# Nanobody substitutions against a DUF6985 domain-containing protein

Target sequence: MTGTINFDYDTEYDLYVSDPVAVPQLGISSTTFRFEKELVDTAGLPRIRAAIDALRSSTTDLIVQATPYVYQLYKLYFDMADKYDWEQYLPDLPEAEVWNLVNEVGSWCTVVREDDHVLIAVECDVEWDVEHGMMMVYRDGATLVKVGSAAEAYTNVDGSIFGEEG

Starting nanobody, numbered sequentially: QVQLVESGGGLVQPGGSLRLSCAASGSPVSDLPSGWYRQAPGEQRESVASMMIDGDTDYADSVKGRFTISRDNAKNTVALQMNSLKPEDTAVYYCHAMKLIEGRFAFYWGQGTQVTVSS

Predicted starting complex, target first:
């Protein structure tokens, strides 16, 4: 169930920001989509709206699709903490429970352009990286192309979903 | 905000040596467990060497006896001395550190420095 999404220009952050909307396929009751003014010039509002609508109306179980990659990211950070004898500060959980360490899915969503594609980065608050967080990046709506630190590039050079940028 | 910047990578022949340096800002390195990871093309990042806050060190089996991690609190740097380099040591090397903020983690990565071991 999607309605027409409105965007307002926020002069403080120099961004377009959507009204709060749900993304049920990610369990998000409320998020905002944010993008720079230049995206409107280069991609156009129809393409931006189409990508957002595709994400919000996806028939794919987006949580199930992302789960193995979110788990791999969590395990990377757990193993790093273990190397420093700090593993007791991060719960040791199986893959089925990894979402218990994700405090918020879609604190906001960033919309950008890459070549001929519109990307949506769903920003998440996670226990294993409070300063940077996690992002799940979707190409042209609901095609998952990256799960990684929100401080990384939106895609990996080798085209992998989980891995290191560049 | 902690920032890490690596330097010292390059091309070296098998059996040679390189010294990598990681300059930290935003926090004293004495407060940061830190270390070095590497990633070869098509592979996942792997731990190479780590240093705990108390100065204890740990190394990957593949580099033990050849690599030495050290910390210079006055320069606020973490270094990796790499001796007896082999072609399989070829990778991008990343400085890494972590910090515990109110019971939650923050992890920091440098941009990486290329090490190529080739004749």

All structures and binding outcomes here are computed predictions, untested by experiment.

## p.Lys99Tyr + p.Arg104Lys

Q: How do these two substitutions in the binder's CDR3 fare?

A: Predicted binding is weaker, so the starting design remains the baseline. Binder Arg104 forms salt bridges with target Asp125 and Glu127, while Lys99 only grazes target Trp86. The shorter lysine may bridge less well, but the variant has no reliable pose and either substitution could be responsible.

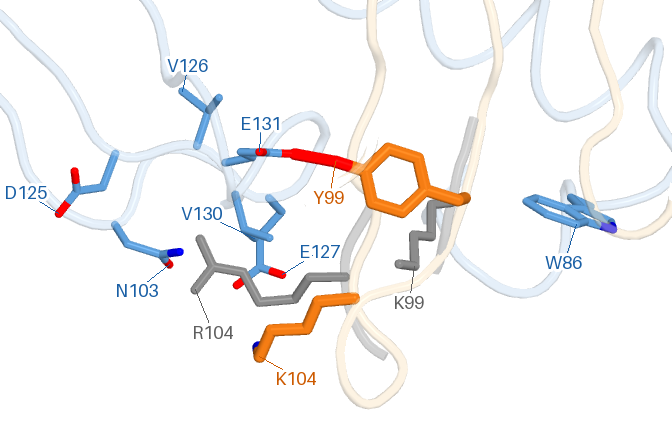
p.Lys99Tyr + p.Arg104Lys near target Trp86, Asp125 and Glu127, with old side chains gray, new ones orange and target residues blue. In every panel, a dashed line is a polar contact in that particular model; some don't hold up in repeat predictions, and the text doesn't count them.

## p.Met98Arg

Q: What does a charge at CDR3 position 98 do?

A: The variant scores far below the baseline. Binder Met98 rests against target Ala81, Tyr84 and Trp86. Arginine yields no dependable model, plausibly because this largely nonpolar patch cannot compensate a charge.

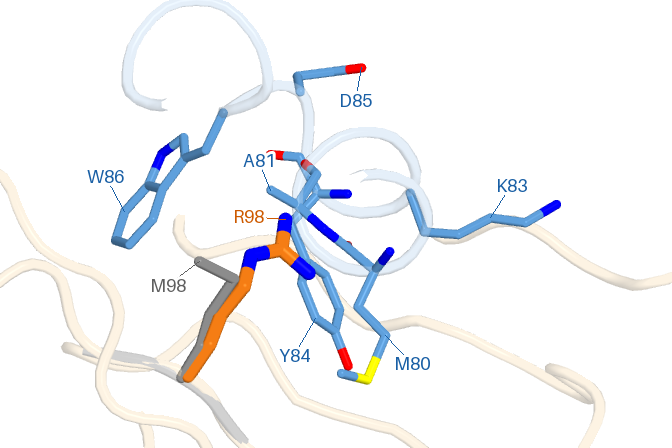
p.Met98Arg overlaid on the earlier pose, near target Ala81, Tyr84 and Trp86.

## p.Phe107His

Q: Does a smaller, polar ring suit CDR3 position 107?

A: Predicted affinity is much higher, and this becomes the baseline. Both rings contact target Tyr77 and Met80. Histidine trades packing against target Trp128 and a backbone hydrogen bond to His132 for contact with Asp129 and a hydrogen bond to Trp128's backbone. A ring that both packs and bonds probably suits this partly polar site.

Elsewhere, binder Ser50 gains a hydrogen bond to target Lys83's backbone and binder Met52 reaches target Asp85, while binder Tyr37, Gln39 and Tyr108 each lose an interaction.

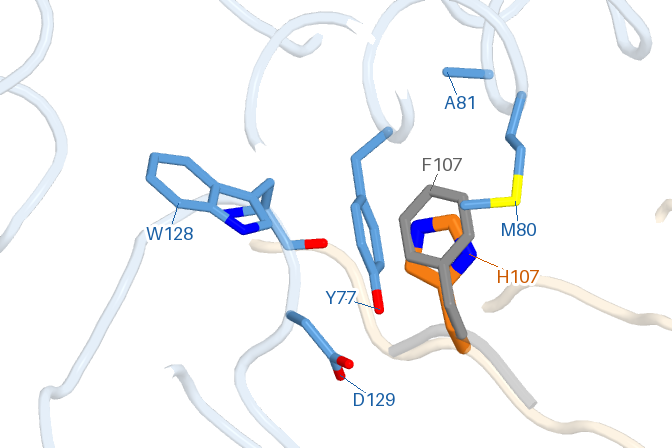
p.Phe107His among target Tyr77, Met80, Trp128 and Asp129.

## p.Met51Trp + p.Ile101Lys

Q: What follows from added bulk in CDR2 and charge in CDR3?

A: The modelled interaction gets much weaker. Binder position 51 skims target Tyr84 either way, and Lys101 turns a marginal contact into a salt bridge with target Glu131. Binder His107 gains backbone hydrogen bonds, but Ser50 and Met52 lose their recent gains, perhaps because tryptophan disturbs CDR2.

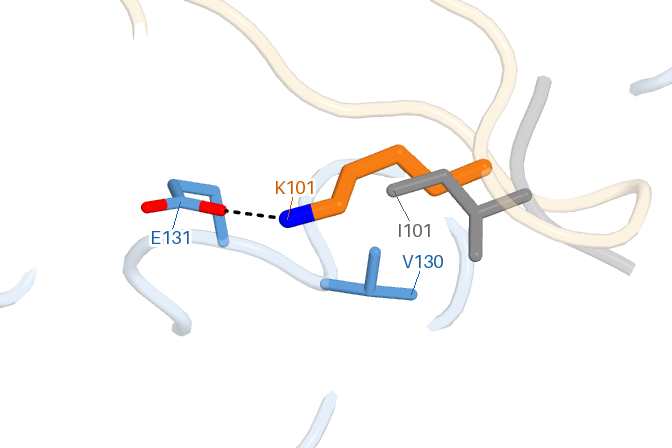
p.Ile101Lys beside target Val130 and Glu131.

## p.Arg104Asn + p.Ala106Thr

Q: How do two neutral, polar residues fare in CDR3?

A: Predicted binding is far weaker. Binder Ala106 lightly brushes target residues 129–131, and Arg104 pairs with target Asp125 and Glu127. Asparagine cannot form those salt bridges, though without a trustworthy pose, crowding by threonine is also possible.

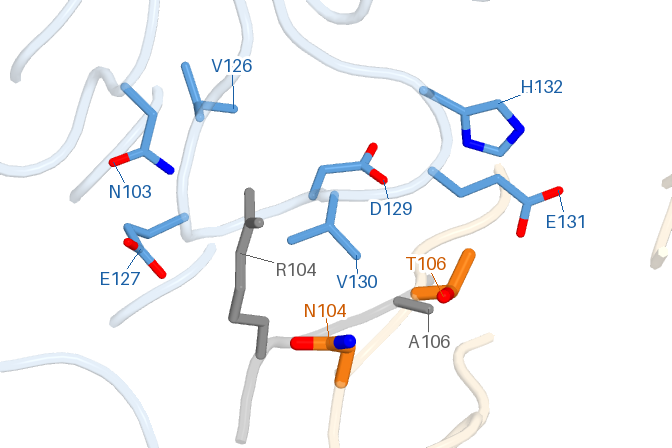
p.Arg104Asn + p.Ala106Thr near target Glu127, Val130 and Glu131.

## p.Ile53Pro

Q: What does proline do at CDR2 position 53?

A: It scores below the baseline. Binder Ile53 has no consistent contact here, and proline hardly reaches target Trp86, so the contacts do not explain the decline.

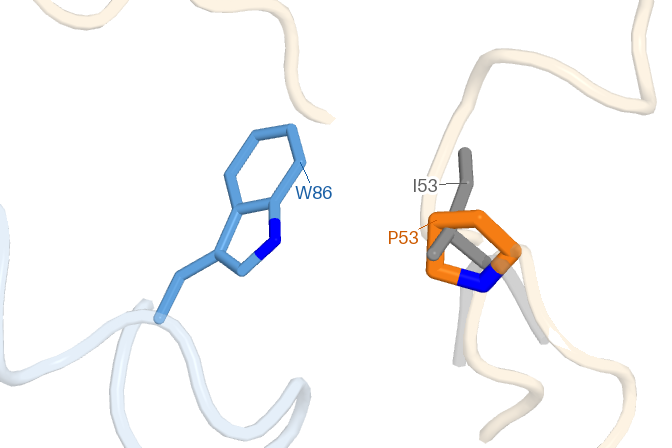
p.Ile53Pro beside target Trp86.

## p.Phe105Tyr

Q: What difference does one hydroxyl make in CDR3?

A: Predicted affinity is much lower. Binder Phe105 nestles among target Ala81, Trp86, Tyr89, Leu90 and Trp128. The variant cannot be placed reliably, suggesting that this hydrophobic pocket lacks room or a partner for the hydroxyl.

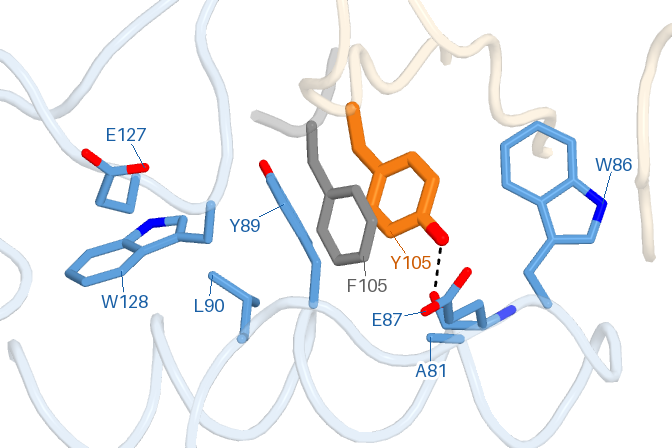
p.Phe105Tyr among target Trp86, Tyr89, Leu90 and Trp128.

## p.His96Tyr + p.Gly103Pro

Q: How does CDR3 respond to a larger ring and a proline?

A: The variant scores far below the baseline. Binder Tyr96 still meets target Met80 and Tyr84 but lacks histidine's hydrogen bond to the latter. Position 103 stays marginal to target Tyr89. Among other shifts, the backbone bond to target Tyr84 moves from binder Gly35 to Ser34, and binder Ser50 loses its bond. Disrupting this network may be the cost.

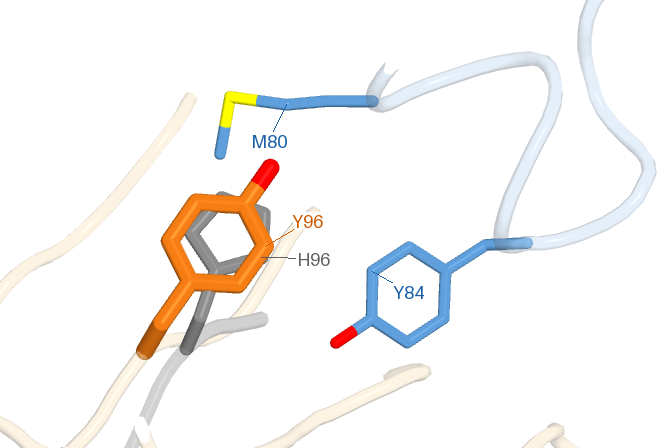
p.His96Tyr beside target Met80 and Tyr84.

## p.Pro33Phe + p.Leu100Ile

Q: What comes of reshaping nonpolar residues in CDR1 and CDR3?

A: The modelled interaction gets far weaker. Binder Pro33 lies against target Tyr84 and Trp86, and binder Leu100 against target Trp86 and Tyr89. Phenylalanine's bulk or isoleucine's branching could spoil the fit, but no convincing pose emerges.

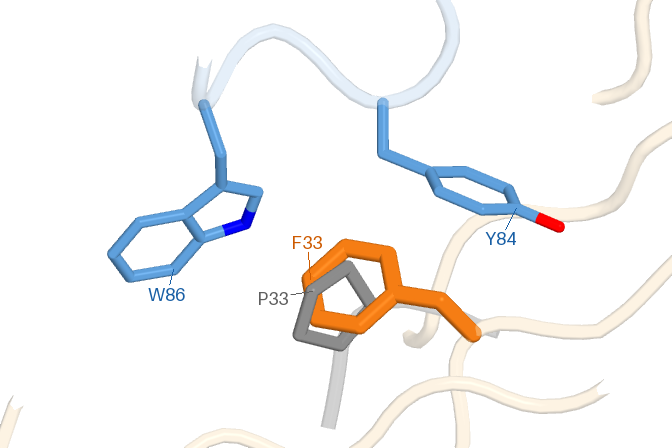
p.Pro33Phe beside target Tyr84 and Trp86.

## p.Pro33Ala + p.Met98Ile

Q: What about alanine in CDR1 with isoleucine in CDR3?

A: Predicted binding is stronger, and both join the baseline. Each keeps contact with target Tyr84 and Trp86, though position 98 loses target Ala81. Binder His107 adds backbone hydrogen bonds to target Asp129 and His132. Compact side chains may seat the binder better, but neither can be credited alone.

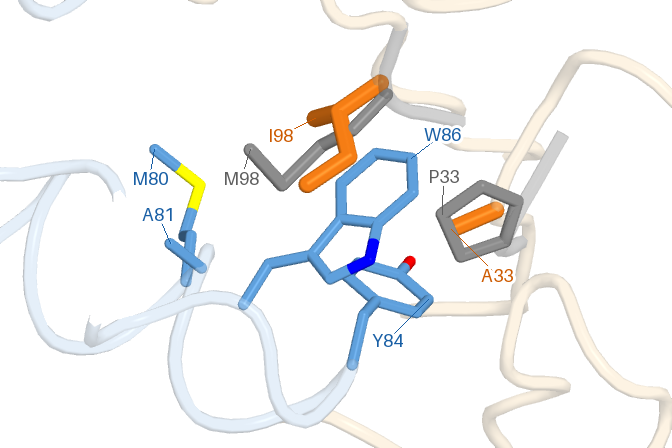
p.Pro33Ala + p.Met98Ile near target Ala81, Tyr84 and Trp86.

## p.Ile53Pro

Q: How does this proline fare alongside binder Ala33 and Ile98?

A: It scores far below the baseline. Binder Ile53 now contacts target Trp86, as does proline. However, binder Ser50 loses its bond to target Lys83 and binder Met52 leaves target Asp85, suggesting that proline distorts CDR2.

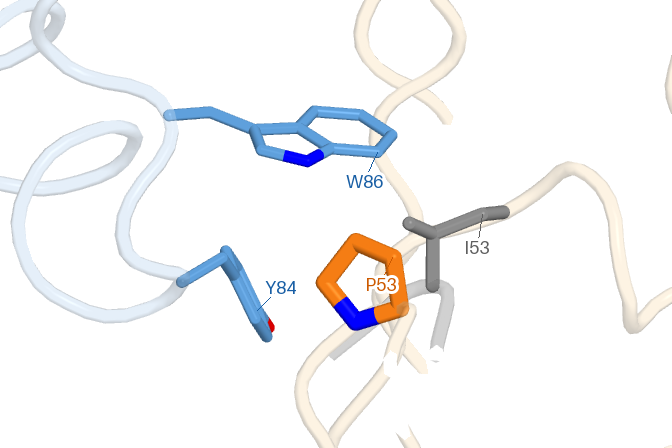
p.Ile53Pro near target Tyr84 and Trp86.

## p.Tyr108Val

Q: Can valine replace the ring at CDR3 position 108?

A: Predicted affinity is far lower. Binder Tyr108 leans on target Glu131. Valine may be too short to do so, although its placement is uncertain.

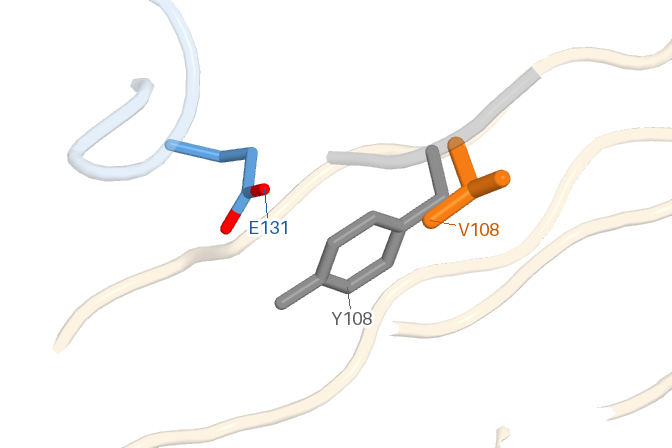
p.Tyr108Val beside target Glu131.

## p.Ser50Gly

Q: What happens without a side chain at CDR2 position 50?

A: Predicted binding is much weaker. Binder Ser50 bonds to target Lys83's backbone and touches target Tyr84. Glycine gives no reliable pose, possibly because it removes the hydroxyl and loosens the chain.

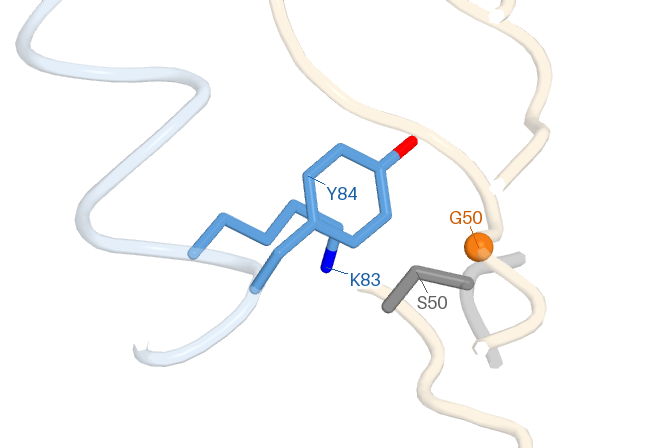
p.Ser50Gly beside target Lys83 and Tyr84.

## p.Ala106Gly + p.Tyr108Lys

Q: Do flexibility and positive charge suit this end of CDR3?

A: The pair scores far below the baseline. Binder Ala106 makes only glancing contacts, whereas Tyr108 lies against target Glu131. The pose is unresolved, but together with the valine result, this suggests that the ring matters.

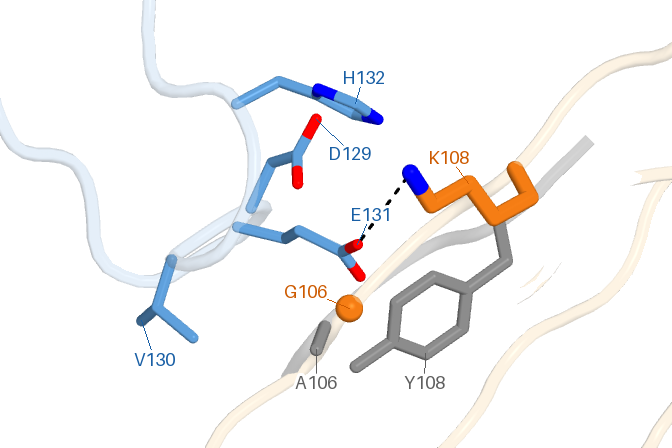
p.Ala106Gly + p.Tyr108Lys near target Asp129, Glu131 and His132.

## p.Ile98Val

Q: What does trimming one carbon from binder position 98 do?

A: The modelled interaction gets weaker. Both residues contact target Tyr84 and Trp86, so no lost partner explains it. Valine may simply fill the space less completely.

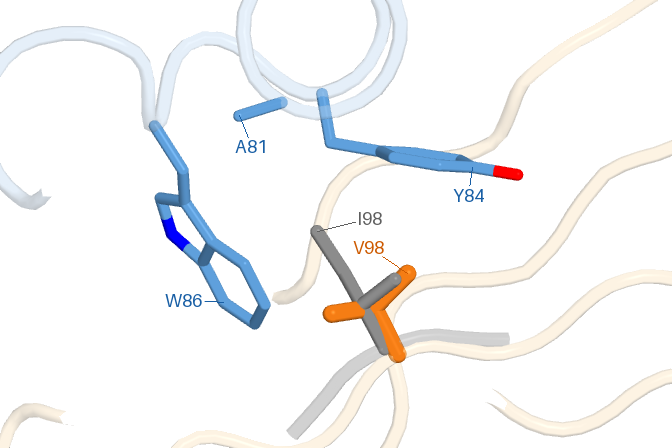
p.Ile98Val near target Ala81, Tyr84 and Trp86.

## p.Ile98Val + p.His107Arg

Q: What if arginine at binder position 107 accompanies that valine?

A: Predicted affinity is much lower. Valine alone costs less, implicating arginine. Its long, charged side chain may not fit histidine's place among target Tyr77, Met80 and Asp129, though no dependable model shows this.

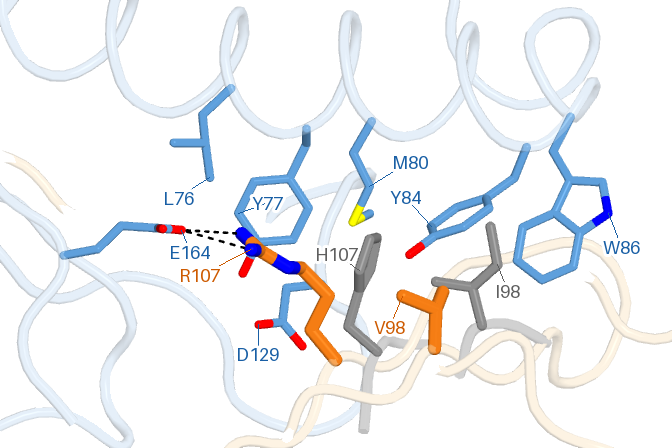
p.Ile98Val + p.His107Arg near target Tyr77, Met80, Tyr84 and Asp129.

## p.Ser50Arg + p.His107Asp

Q: How do opposite charges in CDR2 and CDR3 fare?

A: Predicted binding is far weaker, with no settled pose. Arginine may crowd serine's site by target Lys83 and Tyr84, while aspartate removes a ring and could repel target Asp129.

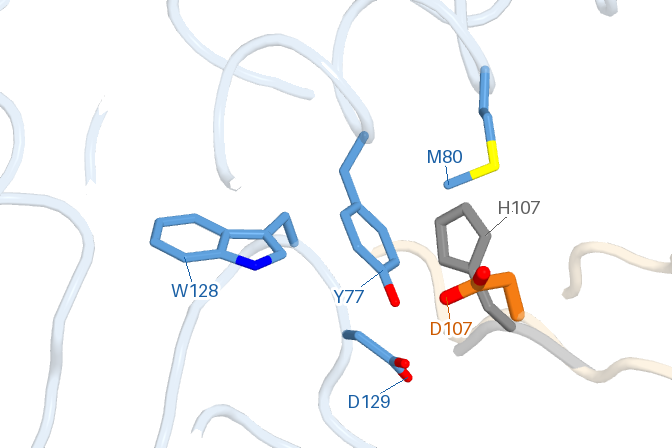
p.His107Asp overlaid on the earlier pose, near target Tyr77, Met80 and Asp129.

## p.Phe105Leu

Q: Can leucine replace the ring at CDR3 position 105?

A: The variant scores above the baseline and replaces it. Binder Leu105 keeps target Tyr89, Leu90 and the backbone bond with Val130, but gives up Ala81, Trp86 and Trp128. Binder Tyr108 gains contact with target His132, while binder Arg104 stops packing against target Glu127. Given tyrosine's result, a smaller nonpolar residue may sit more comfortably here.

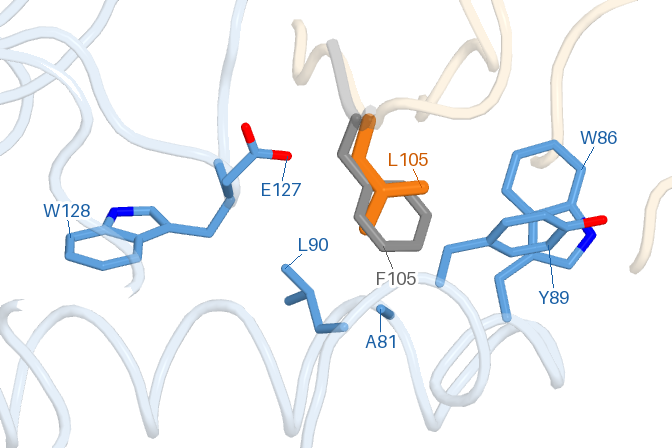
p.Phe105Leu among target Trp86, Tyr89, Leu90 and Trp128.

## p.Pro33Ala + p.Met98Ile + p.Phe105Leu + p.Phe107His

The best design carries these four substitutions, and its confidently modelled complex scores far above the start.

Final sequence: QVQLVESGGGLVQPGGSLRLSCAASGSPVSDLASGWYRQAPGEQRESVASMMIDGDTDYADSVKGRFTISRDNAKNTVALQMNSLKPEDTAVYYCHAIKLIEGRLAHYWGQGTQVTVSS

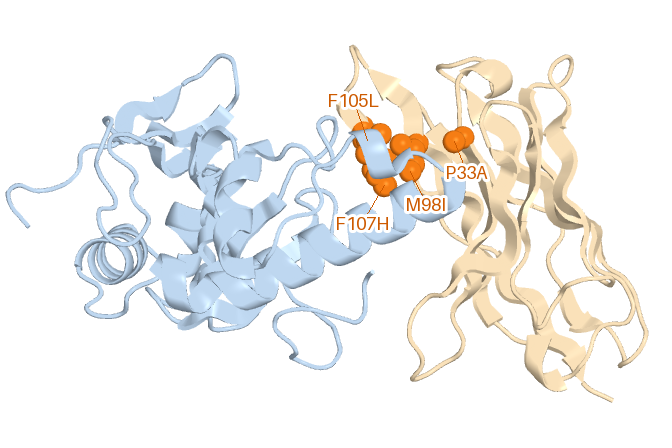
The final complex, with the target pale blue, the binder pale orange and substituted side chains as orange spheres.

The predictions favor covering target Tyr84 and Trp86 with nonpolar binder residues: a small one at 33, and isoleucine over valine at 98. They prefer leucine at 105, against target Tyr89 and Leu90, and histidine at 107, against target Tyr77, Met80 and Asp129. They also support keeping the binder's hydrogen-bonding Ser50 and aromatic Tyr108, along with His96, Leu100 and Arg104, although those three are changed only in paired substitutions.

The models disfavor proline at binder position 53, arginine at 98, tyrosine at 105 and, less certainly, bulk at 33 or 51 and arginine or aspartate at 107.